# Tuning an antibody against a Streptomyces monooxygenase

A phenylalanine on a β-strand marks this site on a putative quinol monooxygenase from Streptomyces. The same strand carries an arginine, and nearby helices mix hydrophobic, polar and acidic side chains. All structures here are computed, so every effect on binding is a prediction rather than a measurement.

Target sequence: MTGGFALIARFELRDEAAADAFDALVDQMLADIKIHEPAALAYIVHTIPDEPMSRVFYELYEDQAAFDRHQEQRHAQCFLTEAEQHISALRVTFLHPDAGKCPTGI

Starting antibody Fv: VH: QVQLVESGPEMRKPGESLKISCKTSGYSDTIPDLAWVRQLPGKGLQWMGIIYPDDSDIRYHPSVQGHVTMSTDSSLTTAYLQWSSLKASDTGIYYCARVWIFDDPAFIFASWGQGTLVTVSS VL: DIQLTQSPDSLAVSLGERATINCKSSQSFSPSDYAKNISAWYQHKSGQPPKLLFFWTSIYASGVSDRFSGSGSGTDFTLTIDNLQAEDVALYYCQHSYEGIANFGQGTKLEIK

Predicted structure:
């Protein structure tokens, strides 16, 4: 796969209550992404075995313009603004897709 | 609720040593990525450096390289900024700040300690 | 080194009006270098630590009034404060980080006219 725009975001959550609140915010944002953002080809939230306070987001967009539009959406902005109080750390790595296999129907 | 609590104000004379601290709380049992930022009299904010505790890596702004030492104590969840020999020009307010990292050279200062006033005068 | 120049250096605005502060980088970056276009704005009130207003250019930090807005890309970033309140009196700093060096603008002093 070439020409896409991708990133990994790793969140560390303050405690179990913060993790629960964060996950509820994610559910709301994902619902809006599924309805409004067909150019978001993958938006996958992962837990890490044995790290209950960690979440890893893998995001894949058709191109950088699609990511820019995502960042401007109210659901994306509300998520990040409201999530800030629940996270203790954030690291984002931007990716250039090079090669791979994607599920059909992205 | 991640909190950064800095040590209290300090008065020193030129040539004296000083170590100030930034205790972190509300972040798991580890020290987060932290930066030191200062404001000298009549000046704006100046980044001094960043500590990456997980990697034991420390990067200094060139203007303070060799003049200050940054360190951490993971058992106390505390970061430190230290001078072996203070100058009068070190007078200012020193903030620690929690850092969010993008592509591992770009950072955002997410939250800040209350600041430590350091006064260096004869 | 990248230099950030804010304009104006000081600004007096009447209560209830709009304040606009601009920040300009000495160097532009390709839009494809997304991380190099990440910026932030900070409010620094006397006797308090700086407070993050926006990150990722325009995403609000927790607890920031919706009267504040951030915008811009490339070399130009703007902070706008609508319906100015007395509590908004502060120094405002833009910030950009590149290749492990954080740079702040010189600051803009906002006062009530």
């Amino acid at each position: 796969m070439t020409g896409g725009f991708a990133l990994i975001a790793r969140f560390e959550l303050r405690d179990e209550a913060a993790a629960d609140a964060f996950d509820a915010l994610v559910d709301q944002m994902l619902a809006d992404i599924k309805i409004h953002e067909p150019a978001a080809l993958a938006y996958i939230v992962h837990t890490i075995p044995d790290e209950p306070m960690s979440r890893v987001f893998y995001e894949l967009y058709e191109d950088q313009a699609a990511f820019d539009r995502h960042q401007e959406q109210r659901h994306a902005q509300c998520f990040l603004t409201e999530a800030e109080q629940h996270i203790s750390a954030l690291r984002v790595t931007f990716l250039h897709p090079d090669a791979g296999k994607c599920p059909t129907g992205i | 609720q991640v909190q950064l609590v800095e040590s209290g104000p300090e008065m020193r004379k030129p040539g004296e040593s000083l170590k100030i601290s930034c205790k972190t709380s509300g972040y798991s049992d580890t020290i987060p990525d932290l930066a030191w930022v200062r404001q000298l009299p009549g000046k704006g904010l100046q980044w001094m450096g960043i500590i990456y505790p997980d990697d034991s890596d420390i990067r200094y702004h060139p203007s303070v390289q060799g003049h200050v030492t940054m360190s951490t104590d993971s058992s106390l969840t505390t970061a430190y900024l230290q001078w072996s020999s203070l100058k009068a020009s070190d007078t200012g307010i020193y903030y620690c700040a929690r850092v969010w990292i993008f592509d591992d050279p770009a950072f955002i200062f997410a939250s800040w300690g209350q600041g430590t006033l350091v006064t260096v005068s004869s | 080194d990248i230099q950030l120049t804010q304009s104006p250096d000081s600004l007096a605005v009447s209560l209830g009006e709009r304040a606009t502060i601009n920040c300009k980088s000495s160097q532009s970056f390709s839009p494809s270098d997304y991380a190099k276009n990440i910026s932030a704005w900070y409010q620094h009130k006397s006797g308090q630590p700086p407070k993050l207003l926006f990150f990722w250019t325009s995403i609000y930090a927790s607890g920031v009034s919706d009267r504040f807005s951030g915008s811009g890309s490339g070399t130009d970033f703007t902070l706008t404060i609508d319906n100015l309140q007395a509590e908004d009196v502060a120094l405002y700093y833009c910030q950009h980080s590149y290749e492990g060096i954080a740079n702040f603008g010189q600051g803009t002093k906002l006062e009530i006219k």

Numbering runs sequentially along each chain. Each variant is compared with the parent sequence, the best design up to that point.

## 1. Light-chain Y60→R

With light-chain Y60→R, the modelled complex seems more tightly bound. This CDR-L2 position hydrogen-bonds to target T81 through its backbone, whichever side chain it carries. Neighbouring light-chain I59 gains packing against target Q77, so the benefit may be indirect. The mutation joins the parent sequence.

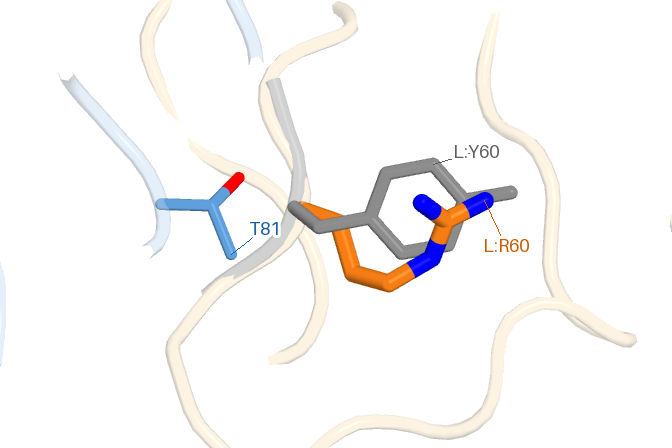
Light-chain Y60→R beside target T81, with the old side chain gray, the new one orange and the target residue blue. Dashes in these pictures mark polar contacts in a single prediction; the discussion ignores those that don't recur across predictions.

## 2. Light-chain Y34→R

Adding light-chain Y34→R is expected to make little difference to binding. In CDR-L1, the tyrosine rests against target F5, Q64 and F94, whereas arginine only grazes Q64. A new hydrogen bond between light-chain S58 and target Q77 may offset the lost packing. The parent keeps tyrosine.

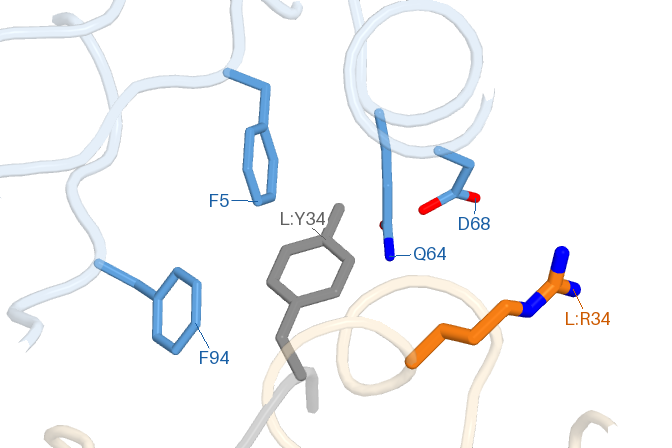
Light-chain Y34→R with target F5, Q64, D68 and F94.

## 3. Heavy-chain G26→H

Heavy-chain G26→H is predicted to be roughly neutral for binding. The CDR-H1 glycine hardly reaches target R14, while histidine lies against target S88. Meanwhile, heavy-chain Y27 leaves S88 for target D15, suggesting a reshuffle with no net gain. The mutation is not retained.

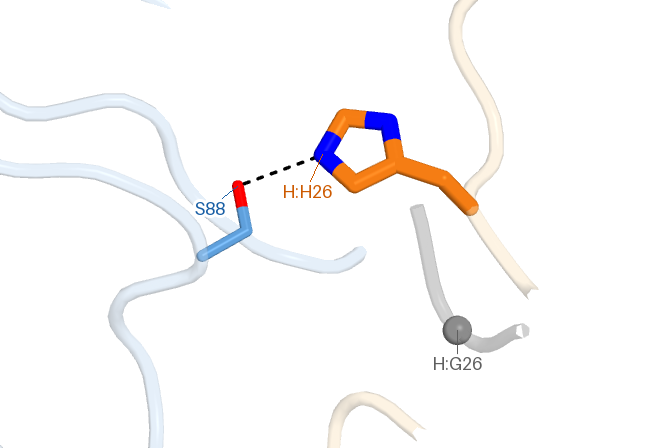
Heavy-chain G26→H beside target S88.

## 4. Heavy-chain I101→T

The heavy-chain I101→T form is predicted to grip the target less tightly. This CDR-H3 isoleucine makes backbone hydrogen bonds with target L90 and V92 and leans on target R91. Threonine keeps the bonds but loses the packing. One plausible cost is its polar hydroxyl, which may sit poorly beside the paired backbones and the arginine's hydrocarbon stem. Isoleucine stays.

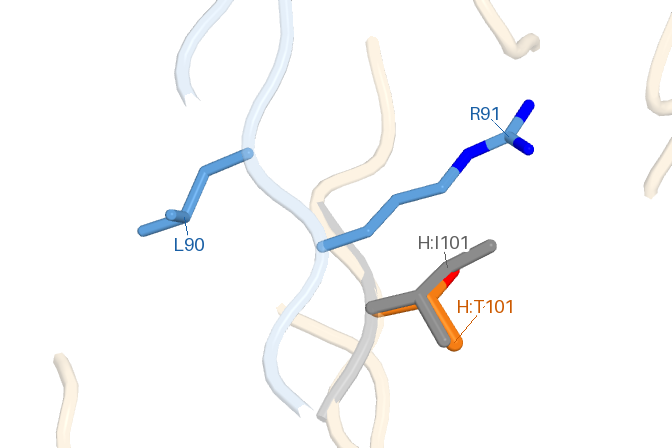
Heavy-chain I101→T with target L90 and R91.

## 5. Light-chain A61→S

The light-chain A61→S variant is expected to bind more strongly. Alanine merely brushes target T81, but serine hydrogen-bonds to target E84. Its hydroxyl offers the acidic side chain a donor with little added bulk, which probably explains the gain. Serine is carried forward.

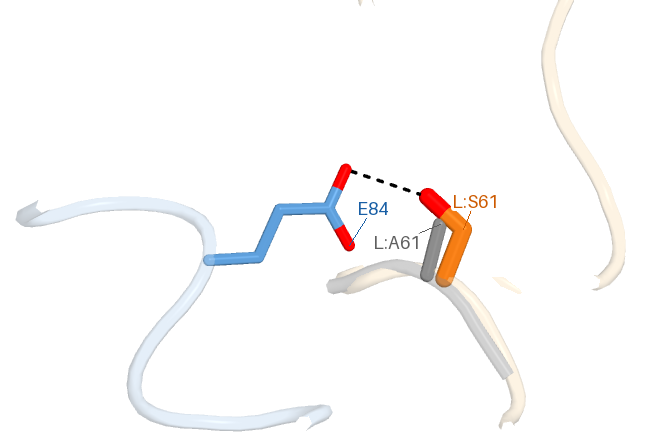
Light-chain A61→S beside target E84.

## 6. Heavy-chain Y27→N and light-chain W56→I

With heavy-chain Y27→N and light-chain W56→I, the modelled complex seems more loosely bound. The tyrosine contacts target S88 and hydrogen-bonds to its backbone, while asparagine finds no lasting partner. The broad tryptophan ring spans target Q71, L80, V92 and F94, while the smaller isoleucine only skims Q71.

Polar contacts appear elsewhere: heavy-chain D55 with target R91, heavy-chain R98 with the target I87 backbone, and light-chain Y34 with target Q71. They apparently cannot replace the aromatic contacts, although neither mutation can be blamed alone. Both are dropped.

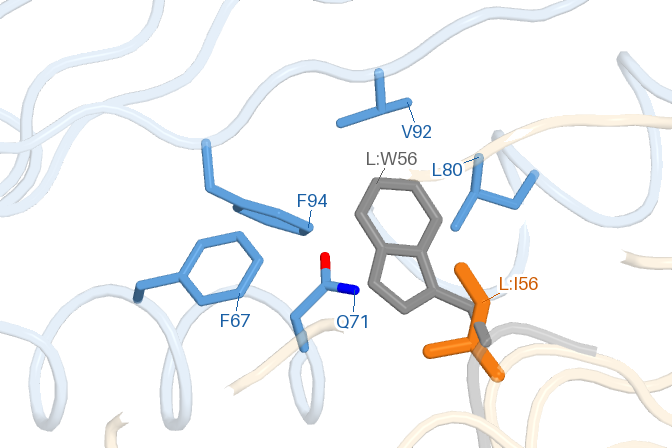
Light-chain W56→I with target F67, Q71, L80, V92 and F94.

## 7. Light-chain P31→S

Introducing light-chain P31→S leaves predicted binding about the same. The proline's backbone hydrogen-bonds to target Q64, whereas serine makes no persistent contact, and light-chain A35 also slips off target F94. These contacts seem to contribute little. The parent is unchanged.

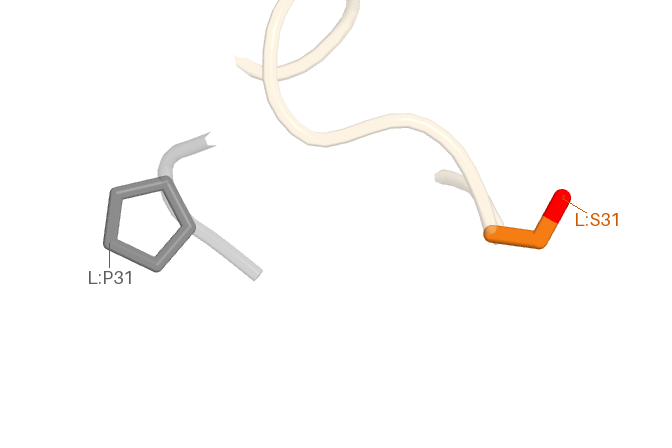
Light-chain P31→S, with the old binder laid onto the new pose.

## 8. Heavy-chain D103→E

Relative to the parent sequence, heavy-chain D103→E is computed to be about neutral for binding. The longer glutamate gives up aspartate's hydrogen bond and packing with target T93 but preserves the backbone pairing with target V92. That pairing may be what matters most here. Aspartate remains.

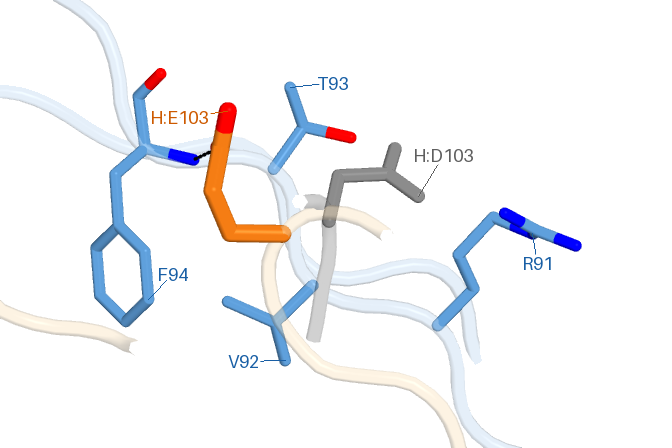
Heavy-chain D103→E along target R91, V92, T93 and F94.

## 9. Light-chain A35→W

The light-chain A35→W form is predicted to hold the target about as tightly. Alanine sits against target F94, but the bulky tryptophan settles on no target residue. Light-chain P31, I38 and F55 also lose contact with target Q64, F94 and L80, respectively. The contacts do not explain why this costs so little. Alanine stays.

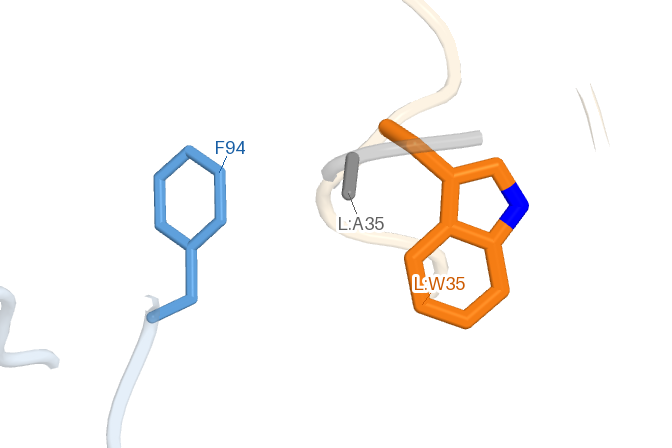
Light-chain A35→W near target F94.

## 10. Heavy-chain I101→V

The heavy-chain I101→V variant is expected to bind about as strongly. Like threonine, valine keeps the backbone bonds to target L90 and V92 and loses the packing against target R91. Light-chain I38 also leaves target F94. Since valine and threonine have similar shapes, their different outcomes suggest that staying nonpolar matters more than reaching R91. The parent retains isoleucine.

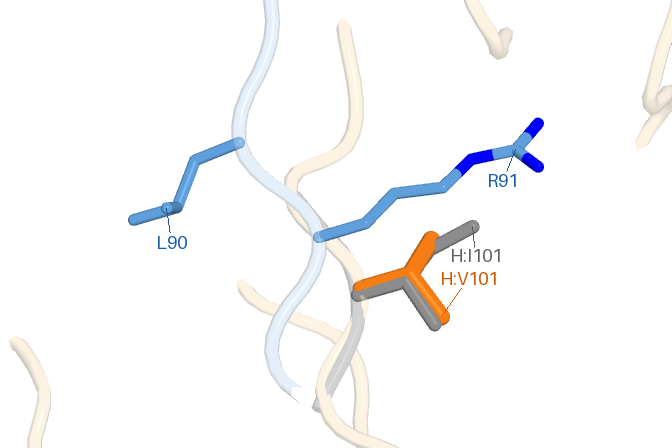
Heavy-chain I101→V with target L90 and R91.

## 11. Light-chain Y34→P

With light-chain Y34→P, the computed complex seems more tightly bound. Proline keeps the tyrosine's contacts with target F5 and F94, though not F67. Light-chain K36 gains a salt bridge to target D68, while light-chain P31 loses its hydrogen bond to target Q64 and light-chain A35 leaves F94. Proline restricts the backbone, so it may favor a CDR-L1 shape that brings the opposite charges together. It enters the parent sequence.

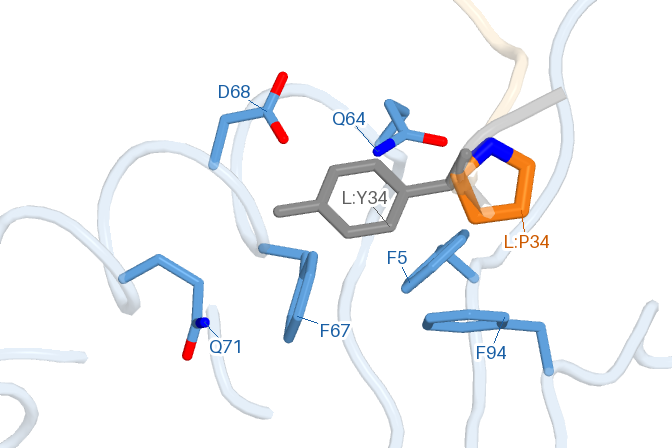
Light-chain Y34→P with target F5, Q64, F67, D68, Q71 and F94.

## 12. Light-chain P31→L and I59→R

Adding light-chain P31→L and I59→R is expected to make binding far weaker. At position 31, a faint contact with target Q64 disappears. At position 59, arginine maintains the contact with target L80 and adds packing and a hydrogen bond with target Q71.

However, light-chain P34 shifts from target F5 and F94 to Q64, and heavy-chain Y27 leaves target R14, although light-chain A35 regains F94. Displacing P34, or placing a charge beside hydrophobic L80, could be costly, but the mutations' effects cannot be separated. Neither is kept.

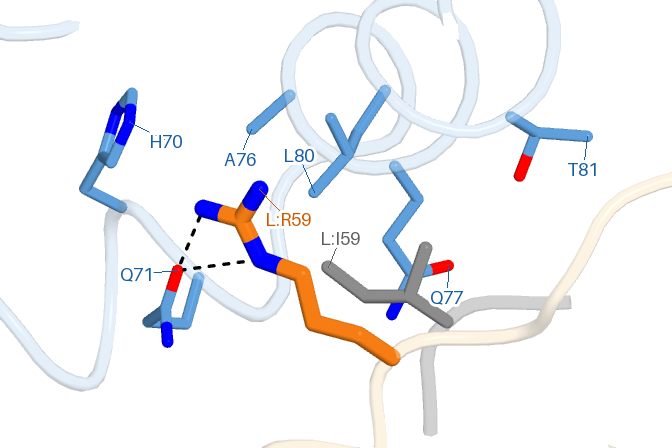
Light-chain I59→R with target H70, Q71, A76, Q77, L80 and T81.

## 13. Heavy-chain I101→T

On the updated parent sequence, heavy-chain I101→T is predicted to be detrimental to binding. Again the backbone bonds to target L90 and V92 survive and the packing against target R91 goes. The repeat supports the inference that a hydroxyl is unwelcome here. Isoleucine stays.

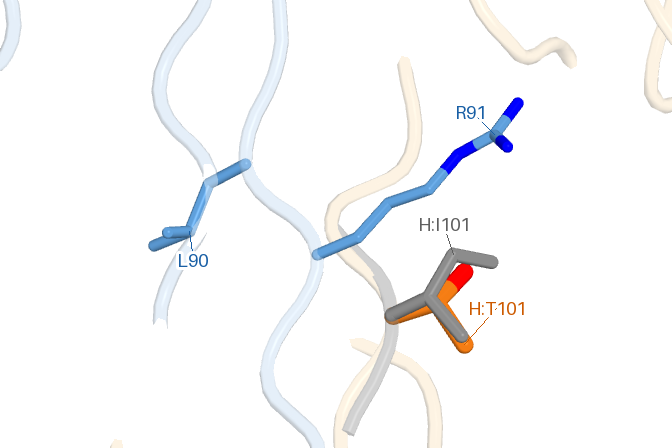
Heavy-chain I101→T beside target L90 and R91.

## 14. Heavy-chain I31→K and P105→T

The form carrying heavy-chain I31→K and P105→T is predicted to grip the target more tightly. Neither original residue contacts the target consistently, nor does the threonine, and the lysine only just reaches target A89.

Elsewhere, heavy-chain S28 and R98 gain hydrogen bonds to the backbones of target R14 and I87, respectively, while heavy-chain W100 loses its packing against I87. The loops may be settling differently, though neither mutation can take sole credit. Both are carried forward.

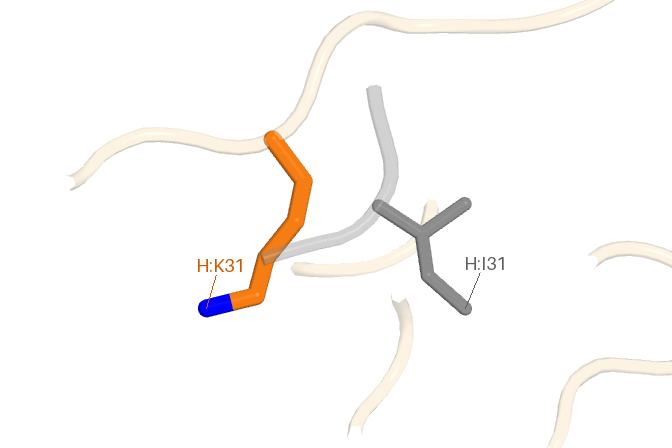
Close-up of heavy-chain I31→K.

## What this target wants from a binder

The best design combines light-chain Y34→P, Y60→R and A61→S with heavy-chain I31→K and P105→T. It is predicted to bind far better than the start, with a confidently modelled interface.

Final sequence: VH: QVQLVESGPEMRKPGESLKISCKTSGYSDTKPDLAWVRQLPGKGLQWMGIIYPDDSDIRYHPSVQGHVTMSTDSSLTTAYLQWSSLKASDTGIYYCARVWIFDDTAFIFASWGQGTLVTVSS VL: DIQLTQSPDSLAVSLGERATINCKSSQSFSPSDPAKNISAWYQHKSGQPPKLLFFWTSIRSSGVSDRFSGSGSGTDFTLTIDNLQAEDVALYYCQHSYEGIANFGQGTKLEIK

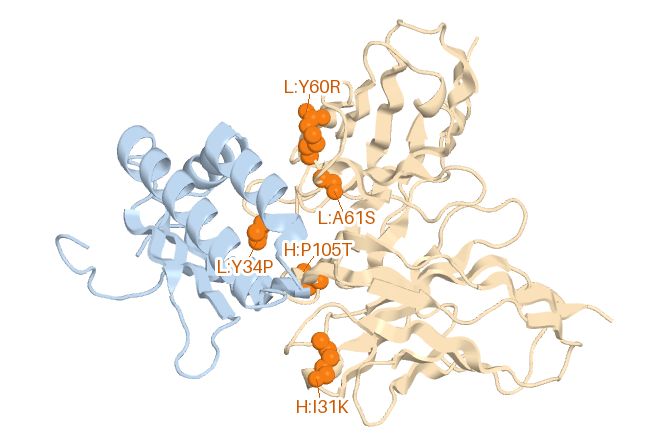
The final complex, with the target pale blue, the binder pale orange and side chains that differ from the start as orange spheres.

The predictions favor a CDR-H3 that pairs its backbone with target L90 and V92 through heavy-chain positions 101 and 103. Isoleucine or valine suits 101, and either acidic residue serves at 103. Alongside, heavy-chain D33 and D55 meet the charge of target R91.

The favored design covers the hydrophobic surface with rings: heavy-chain W100 on target L90, heavy-chain F102 on target V92 and F94, light-chain W56 on target F67, L80 and F94, and light-chain P34 on target F5 and F94. Around them, the models favor a small donor at light-chain 61 for target E84, light-chain K36 within reach of target D68, and heavy-chain S28 bonded to the target R14 backbone. Arginine is preferred over tyrosine at light-chain 60, perhaps indirectly.

The predictions argue against threonine at heavy-chain 101, against removing the aromatics at heavy-chain 27 and light-chain 56 together, and against combining light-chain L31 with R59.